Biochemist: The target is an HTH arsR-type domain-containing protein from Micromonosporaceae, possibly just one domain of it: MHERPSGTPPAAETTFALAGAFRALGDPVRLRLLSMIAGAPGGEICVCDLTPAFDLSGPTISHHLRTLREAGLVEAERRASWVYYRPRPEALHRLAEFLQAAEDATSATVH

The starting nanobody, numbered sequentially along its chain, is: QVQLQESGGGLVQAGGSLRLSCAAAGRSISGYSVGWFRQAPGKEREFVGTMIVLLGIKYYADSVKGRFIISRDNAKNTVYLQMNSLKPEDTAVYYCAARRFLGVPRGALDYWGQGTQVTVSS

The predicted pose of the binder on its target:
Amino acid sequence: MHERPSGTPPAAETTFALAGAFRALGDPVRLRLLSMIAGAPGGEICVCDLTPAFDLSGPTISHHLRTLREAGLVEAERRASWVYYRPRPEALHRLAEFLQAAEDATSATVH
Amino acid sequence: QVQLQESGGGLVQAGGSLRLSCAAAGRSISGYSVGWFRQAPGKEREFVGTMIVLLGIKYYADSVKGRFIISRDNAKNTVYLQMNSLKPEDTAVYYCAARRFLGVPRGALDYWGQGTQVTVSS
């Protein structure tokens, strides 16, 4: 089936979804975008505050944001002429749990 | 679990500078977002600024932007708040708080120090 250090292996569909999310994060711009969105102190951040943090065009940033959204890592909300992004915490929890389970497995091999 | 201790508070004249330290024990601070908050008497606690320690990404409240600078020293497991051009309205107890940046178990993720007093005299 599959292996998880804490016992229950993930289903094949879960593995596919995890791989898609990690693929979306396999880019330096998208890693930084996700970090800015997830760390925003109000729980959301306007695209107008994201774009100036990069030496990239607005359409390029919009493409990266769409990639994150389609991977289920963030959500967008339009308010008048502004677009706000928020993290999807359940999706981030799944990535973190996967990495934590892998780390726990390597700790067990030391003993 | 991470334990936080603020230090560096004190009395300073308006226009002066002060640097606060948030020293962490128990875990490396690089897995955390570390934020600074302040509370003046009779007022609600307000956000001052935060740093995603691993990536060095910083956010500031408008009231302190351009005057306050968050930095880190990973070898000392410490985050700093450099406060410049201080005003009497900056008088408050300053707290640091940490939360795991990613991989959040709910409810037990905010760890707080005990606070350090900053008093700005006119």

How does it sit?

Structural biologist: It has no reliable placement on the target. Every structure we discuss, and every gain, loss or tie, is computed rather than measured. Each mutant is compared with the baseline, the best design so far.

Biochemist: What does glycine 103 to alanine do in the nanobody's CDR3?

Structural biologist: It is predicted to be neutral, so the baseline stays. The added methyl group finds no lasting contact.

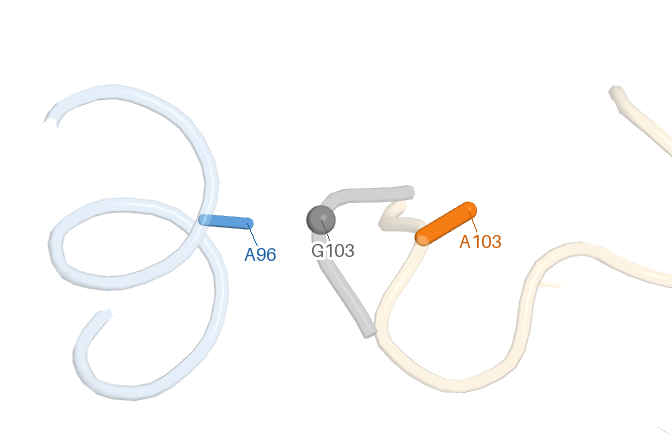
Glycine 103 to alanine near Ala96, with old side chains gray, new ones orange and target residues blue. In every panel, a dashed line is a polar contact in that particular model; some don't hold up in repeat predictions, and the text doesn't count them.

Biochemist: And phenylalanine 101 to leucine, in the same loop?

Structural biologist: The modelled interaction gets weaker. Neither version docks convincingly, so contacts cannot say why.

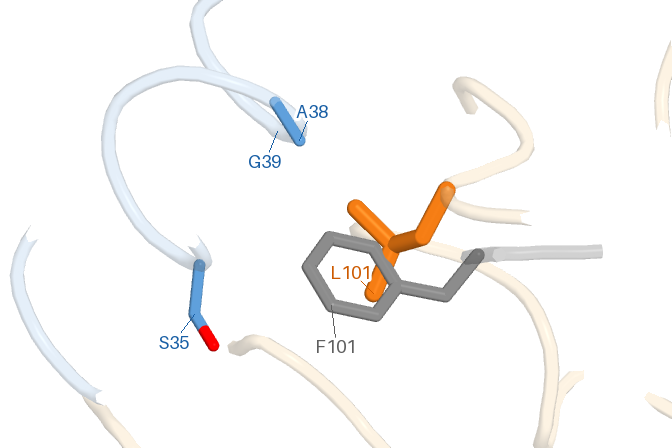
Phenylalanine 101 to leucine, with target Ser35, Ala38 and Gly39.

Biochemist: Tyrosine 59 to valine in CDR2, with leucine 102 to tyrosine in CDR3?

Structural biologist: The pair is predicted to be harmful. The placement remains uncertain, and neither mutation can be singled out.

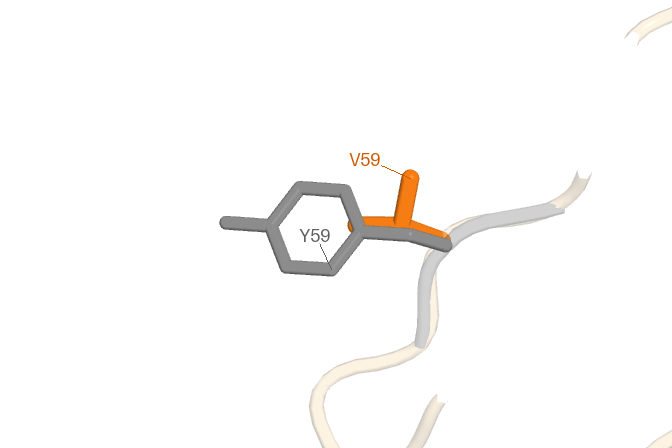
Tyrosine 59 to valine, with the old binder laid onto the new pose.

Biochemist: What about serine 33 to isoleucine in CDR1?

Structural biologist: That is predicted to boost binding and becomes the baseline. The nanobody now has a credible pose, with Ile33 grazing the target's Gly39. A hydrophobic group may suit the exposed helix surface at a glycine, though so light a contact is only a partial explanation.

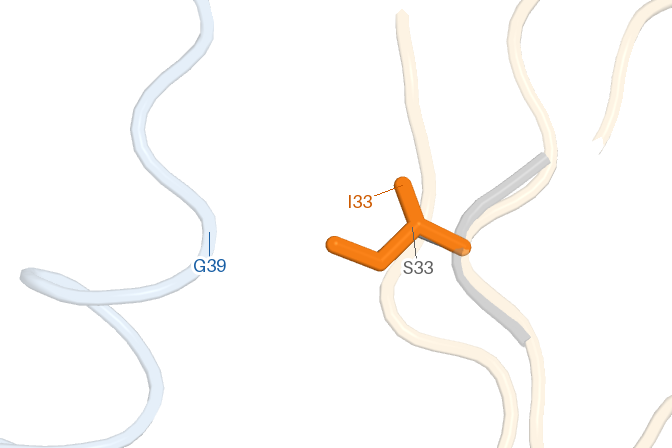
Serine 33 to isoleucine, with target Gly39.

Biochemist: Isoleucine 52 to valine in CDR2?

Structural biologist: The modelled interaction gets stronger, and Val52 carries forward. Isoleucine rests against the target's Ser35 and Gly39, whereas valine only brushes them, and the nanobody's Tyr59 gains contact with target Ile45. Removing one carbon may let the neighboring residues settle better.

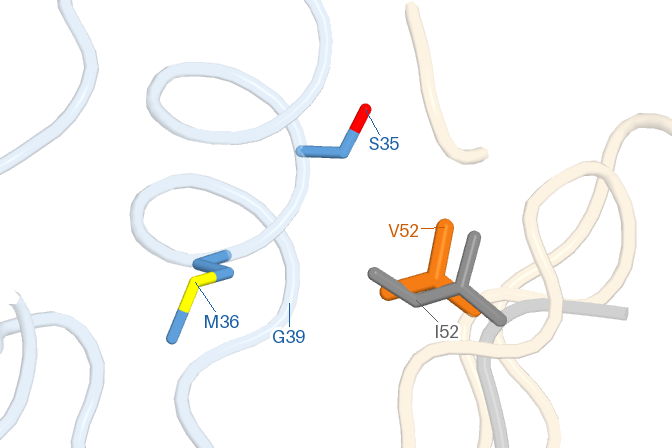
Isoleucine 52 to valine, with target Ser35, Met36 and Gly39.

Biochemist: Tyrosine 59 to asparagine, plus phenylalanine 101 to tryptophan?

Structural biologist: Together they are predicted to be strongly deleterious, and the pose becomes unreliable. In the baseline, Tyr59 hydrogen-bonds to the backbone of target Met36 and lies against that residue, Gly39, Ala40, Pro41 and Ile45. Phe101 covers target Ser35 and Ala38. Asparagine probably cannot span tyrosine's patch, but tryptophan's bulk could also contribute.

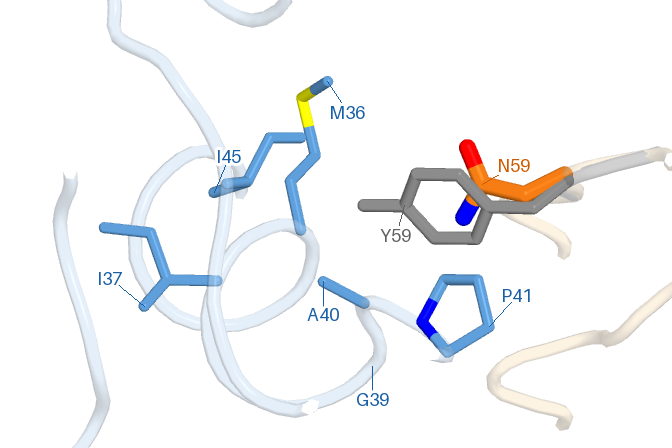
Tyrosine 59 to asparagine, laid onto the earlier pose, with target Met36, Pro41 and Ile45.

Biochemist: Leucine 55 to tyrosine in CDR2, with glycine 103 to serine?

Structural biologist: This mutant is predicted to diminish binding. Leu55 skims the target's Leu31, Arg32 and Ser35, while tyrosine leans on Ser35 alone. Ser103 loses glycine's faint contact with target His93. Either change could be responsible.

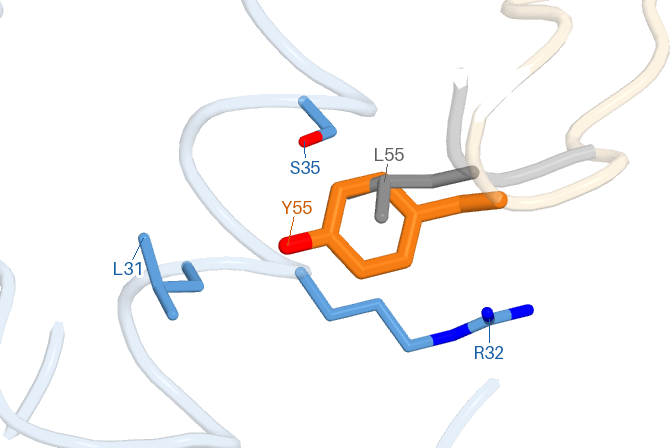
Leucine 55 to tyrosine, with target Leu31, Arg32 and Ser35.

Biochemist: Suppose tyrosine 59 to asparagine comes with glycine 103 to threonine?

Structural biologist: The modelled interaction gets much weaker, with no dependable pose. Gly103 has little contact to lose, so I suspect the missing tyrosine ring and hydrogen bond, although threonine could also disturb CDR3.

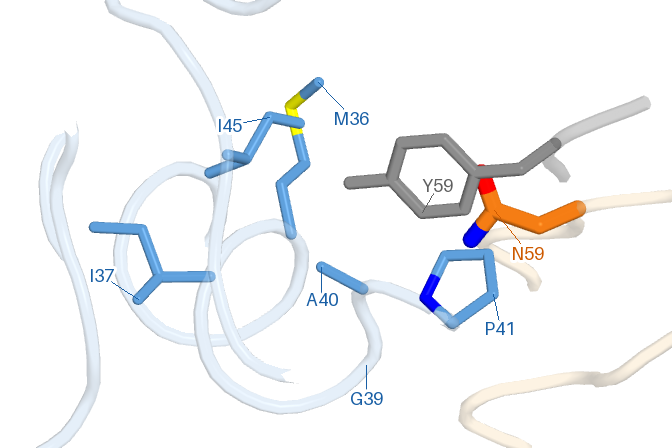
Tyrosine 59 to asparagine, with target Met36, Gly39, Pro41 and Ile45.

Biochemist: Leucine 55 to phenylalanine, with glycine 107 to glutamate in CDR3?

Structural biologist: These are predicted to be harmless but no improvement, so the baseline holds. Phe55 trades three light contacts for a firmer one with target Ser35. Position 107 has no persistent contact either way.

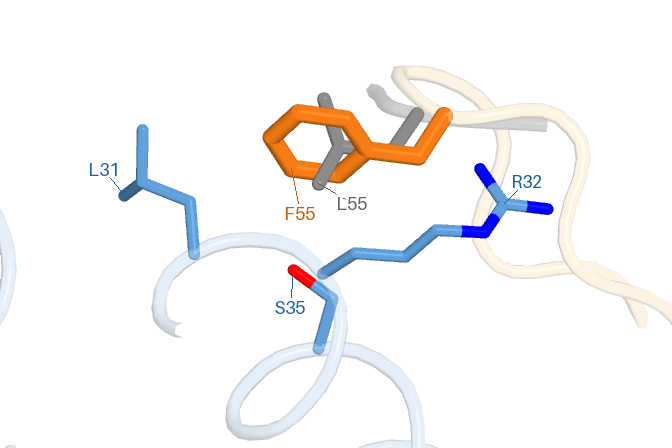
Leucine 55 to phenylalanine, with target Leu31, Arg32 and Ser35.

Biochemist: How about isoleucine 57 to leucine in CDR2?

Structural biologist: It is predicted to be very harmful. Ile57 nestles against Arg32, Ser35 and Met36 on a target helix, and with leucine the pose is no longer credible. The two are isomers, so shape seems to matter, perhaps isoleucine's branching next to the backbone.

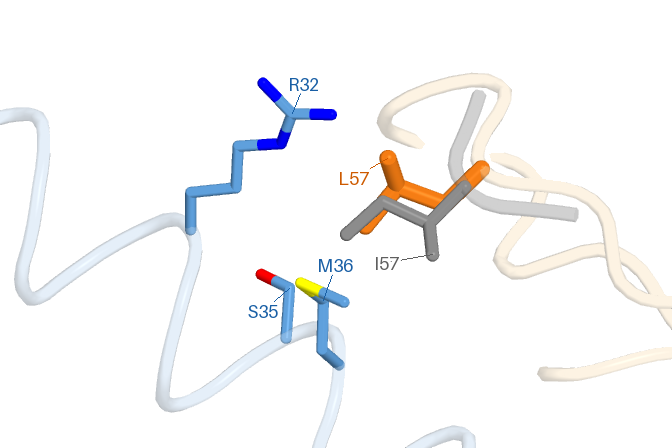
Isoleucine 57 to leucine, with target Arg32, Ser35 and Met36.

Biochemist: Leucine 102 to valine and glycine 103 to leucine?

Structural biologist: The modelled interaction weakens sharply, and the placement becomes uncertain. Leu102 normally meets Leu92 on another target helix, with Gly103 just reaching His93. Valine may fall short, or the new leucine may crowd the loop.

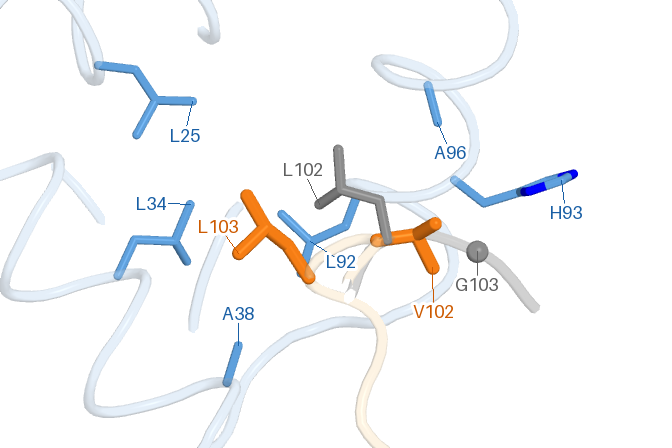
Leucine 102 to valine and glycine 103 to leucine, laid onto the earlier pose, with target Leu92, His93 and Ala96.

Biochemist: Tyrosine 59 to isoleucine, by itself?

Structural biologist: That is predicted to diminish binding greatly, leaving no trustworthy pose. Here the loss belongs to position 59 alone. Isoleucine is hydrophobic but has neither the flat ring nor the hydroxyl, so greasiness apparently cannot replace tyrosine's broad packing and its bond to target Met36.

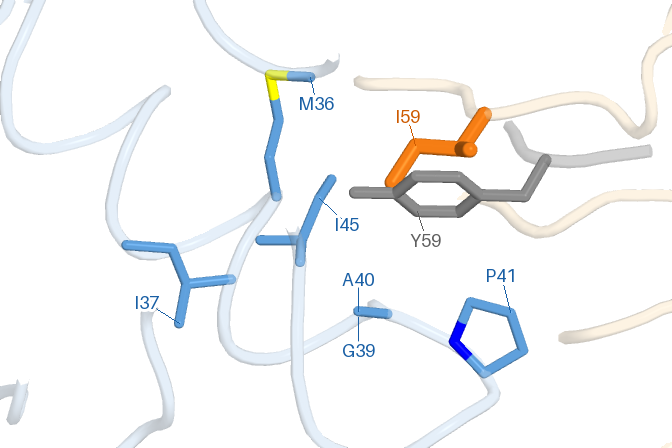
Tyrosine 59 to isoleucine, with target Met36, Gly39, Pro41 and Ile45.

Biochemist: Arginine 99 to phenylalanine and leucine 102 to phenylalanine, both in CDR3?

Structural biologist: The combination is predicted to be severely deleterious, and the nanobody loses its defined position. Arg99 hydrogen-bonds to the backbone of target Ala38, which a phenylalanine side chain cannot do. A ring at 102 might also fit target Leu92 poorly.

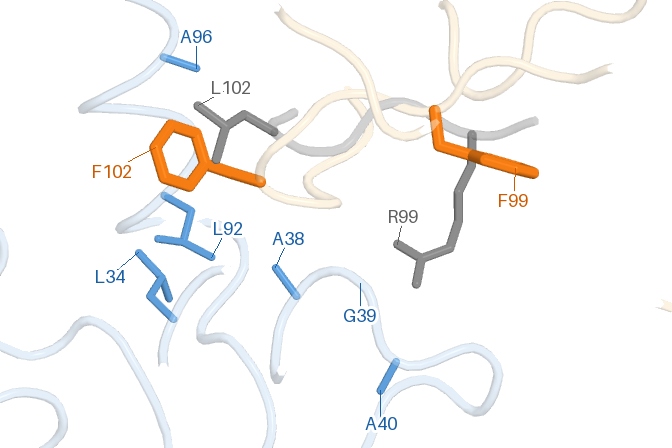
Arginine 99 and leucine 102 to phenylalanine, with target Ala38 and Leu92.

Biochemist: Isoleucine 33 to asparagine, with tyrosine 59 to methionine?

Structural biologist: The modelled interaction gets far weaker, without a convincing pose. Ile33's light touch on target Ala38 and Gly39 goes, along with Tyr59's contacts. Methionine cannot supply a hydroxyl either, though both mutations may contribute.

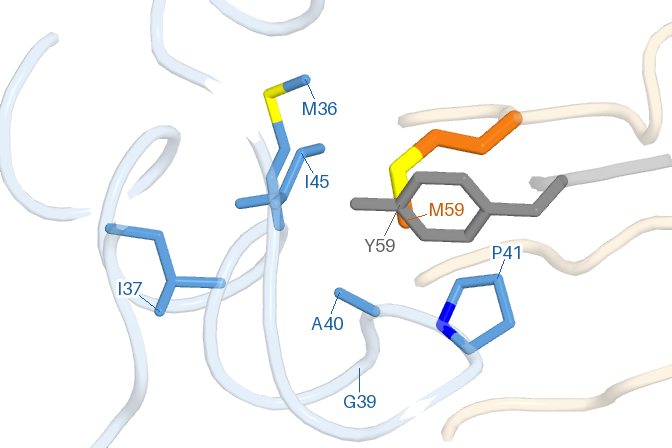
Tyrosine 59 to methionine, with target Met36, Gly39, Pro41 and Ile45.

Biochemist: Phenylalanine 101 to leucine on this baseline, with glycine 107 to arginine?

Structural biologist: They are predicted to be beneficial, and both carry forward. Leu101 touches target Ser35 and Ala38 more lightly than phenylalanine does, and Arg107 makes no stable contact, so contacts do not explain the gain. The same leucine alone is unfavorable in the starting design, so either the background or its partner matters.

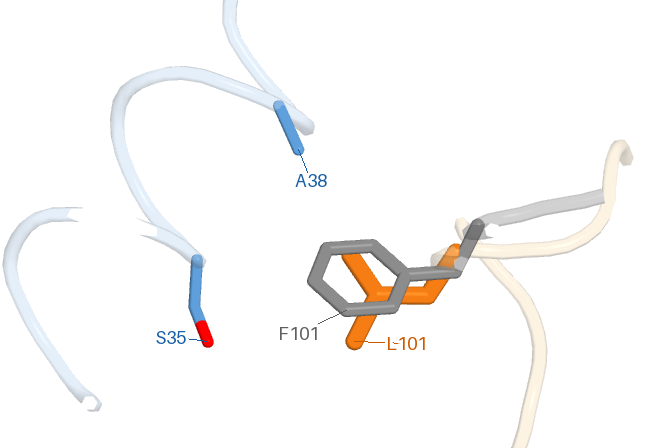
Phenylalanine 101 to leucine, with target Ser35 and Ala38.

Biochemist: Glycine 56 to glutamate in CDR2, with glycine 103 to valine?

Structural biologist: This pair is predicted to be helpful and becomes the baseline. Neither new side chain holds the target, and Gly103's slight contact, now with Leu92, disappears. Elsewhere, the nanobody's Leu55 backbone gains a hydrogen bond to target Arg32, and Leu101 settles against Ala38. Its Val104 and Pro105 leave target His93 and Pro89, respectively. Replacing flexible glycines may reshape the loops, but neither mutation earns the credit alone.

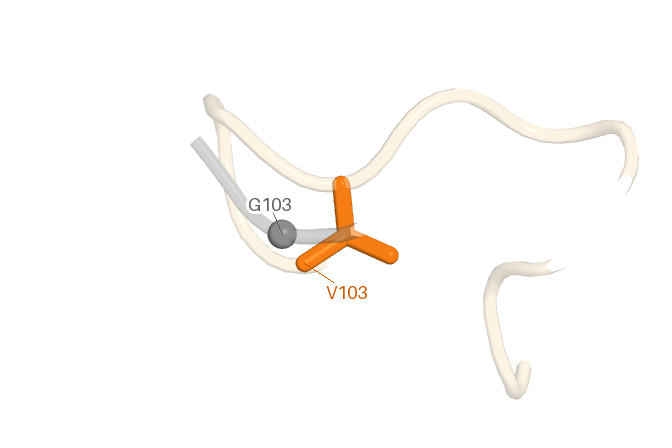
Glycine 103 to valine, with no target residue close enough to draw.

Biochemist: Leucine 55 to tryptophan?

Structural biologist: The modelled interaction gets weaker. Tryptophan packs against target Leu31 and hydrogen-bonds to Ser35, but the backbone bond to Arg32 is gone. The large ring may shift the loop, costing more than it adds.

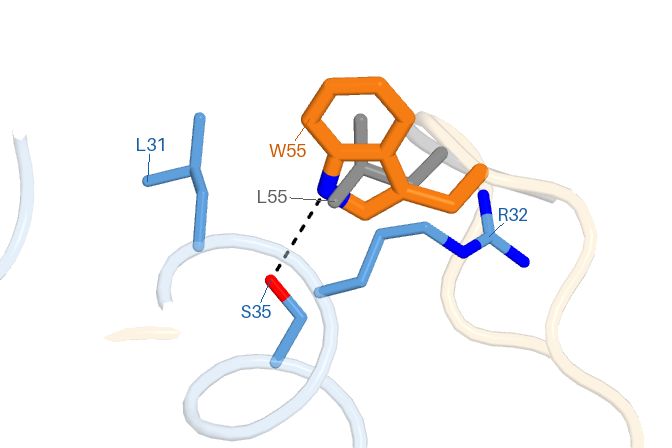
Leucine 55 to tryptophan, with target Leu31, Arg32 and Ser35.

Biochemist: Serine 30 to isoleucine in CDR1, with arginine 106 to leucine in CDR3?

Structural biologist: The pair is predicted to be neutral and is not kept. Neither position engages the target consistently, before or after.

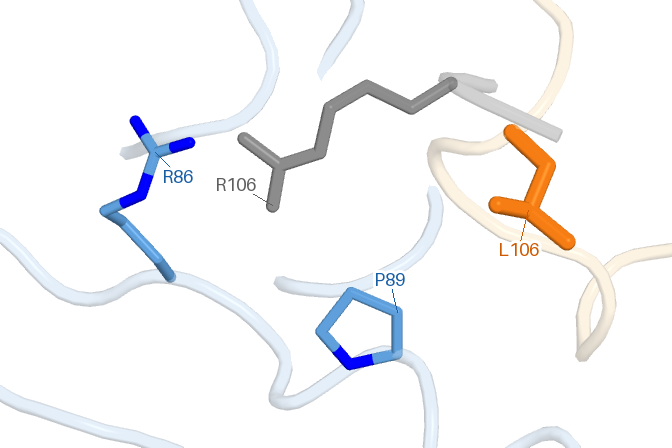
Arginine 106 to leucine, with target Arg86 and Pro89.

Biochemist: Which design comes out best?

Structural biologist: The one carrying Ile33, Val52, Glu56, Leu101, Val103 and Arg107. It has a confident interface and is predicted to bind far better than the start: QVQLQESGGGLVQAGGSLRLSCAAAGRSISGYIVGWFRQAPGKEREFVGTMVVLLEIKYYADSVKGRFIISRDNAKNTVYLQMNSLKPEDTAVYYCAARRLLVVPRRALDYWGQGTQVTVSS

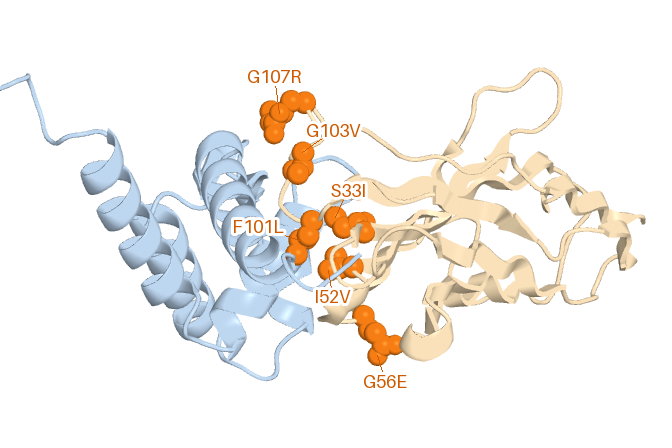
The final complex, target pale blue and nanobody pale orange, with changed side chains as orange spheres.

Biochemist: So what does this target want from a binder?

Structural biologist: The predictions favor close packing along its helix from Arg32 to Gly39 and the following loop, secured by hydrogen bonds involving backbone. The clearest preferences are isoleucine at binder position 57, against target Arg32, Ser35 and Met36, and tyrosine at 59, bonding to Met36 and covering Gly39 through Pro41 and Ile45. The binder's Arg99 bonds to Ala38, and its Leu55 backbone to Arg32.

Hydrophobic binder residues complete the interface: Ile33 on target Gly39, framework Phe47 on Pro41, Leu101 on Ala38, Leu102 on Leu95 and Ala96, and Val104 on Pro87. Valine is preferred to isoleucine at 52.

The predictions argue against replacing Tyr59, even a conservative swap at Ile57, and tryptophan at 55. Changing Arg99 or Leu102 also looks risky, though that evidence comes only from paired mutations.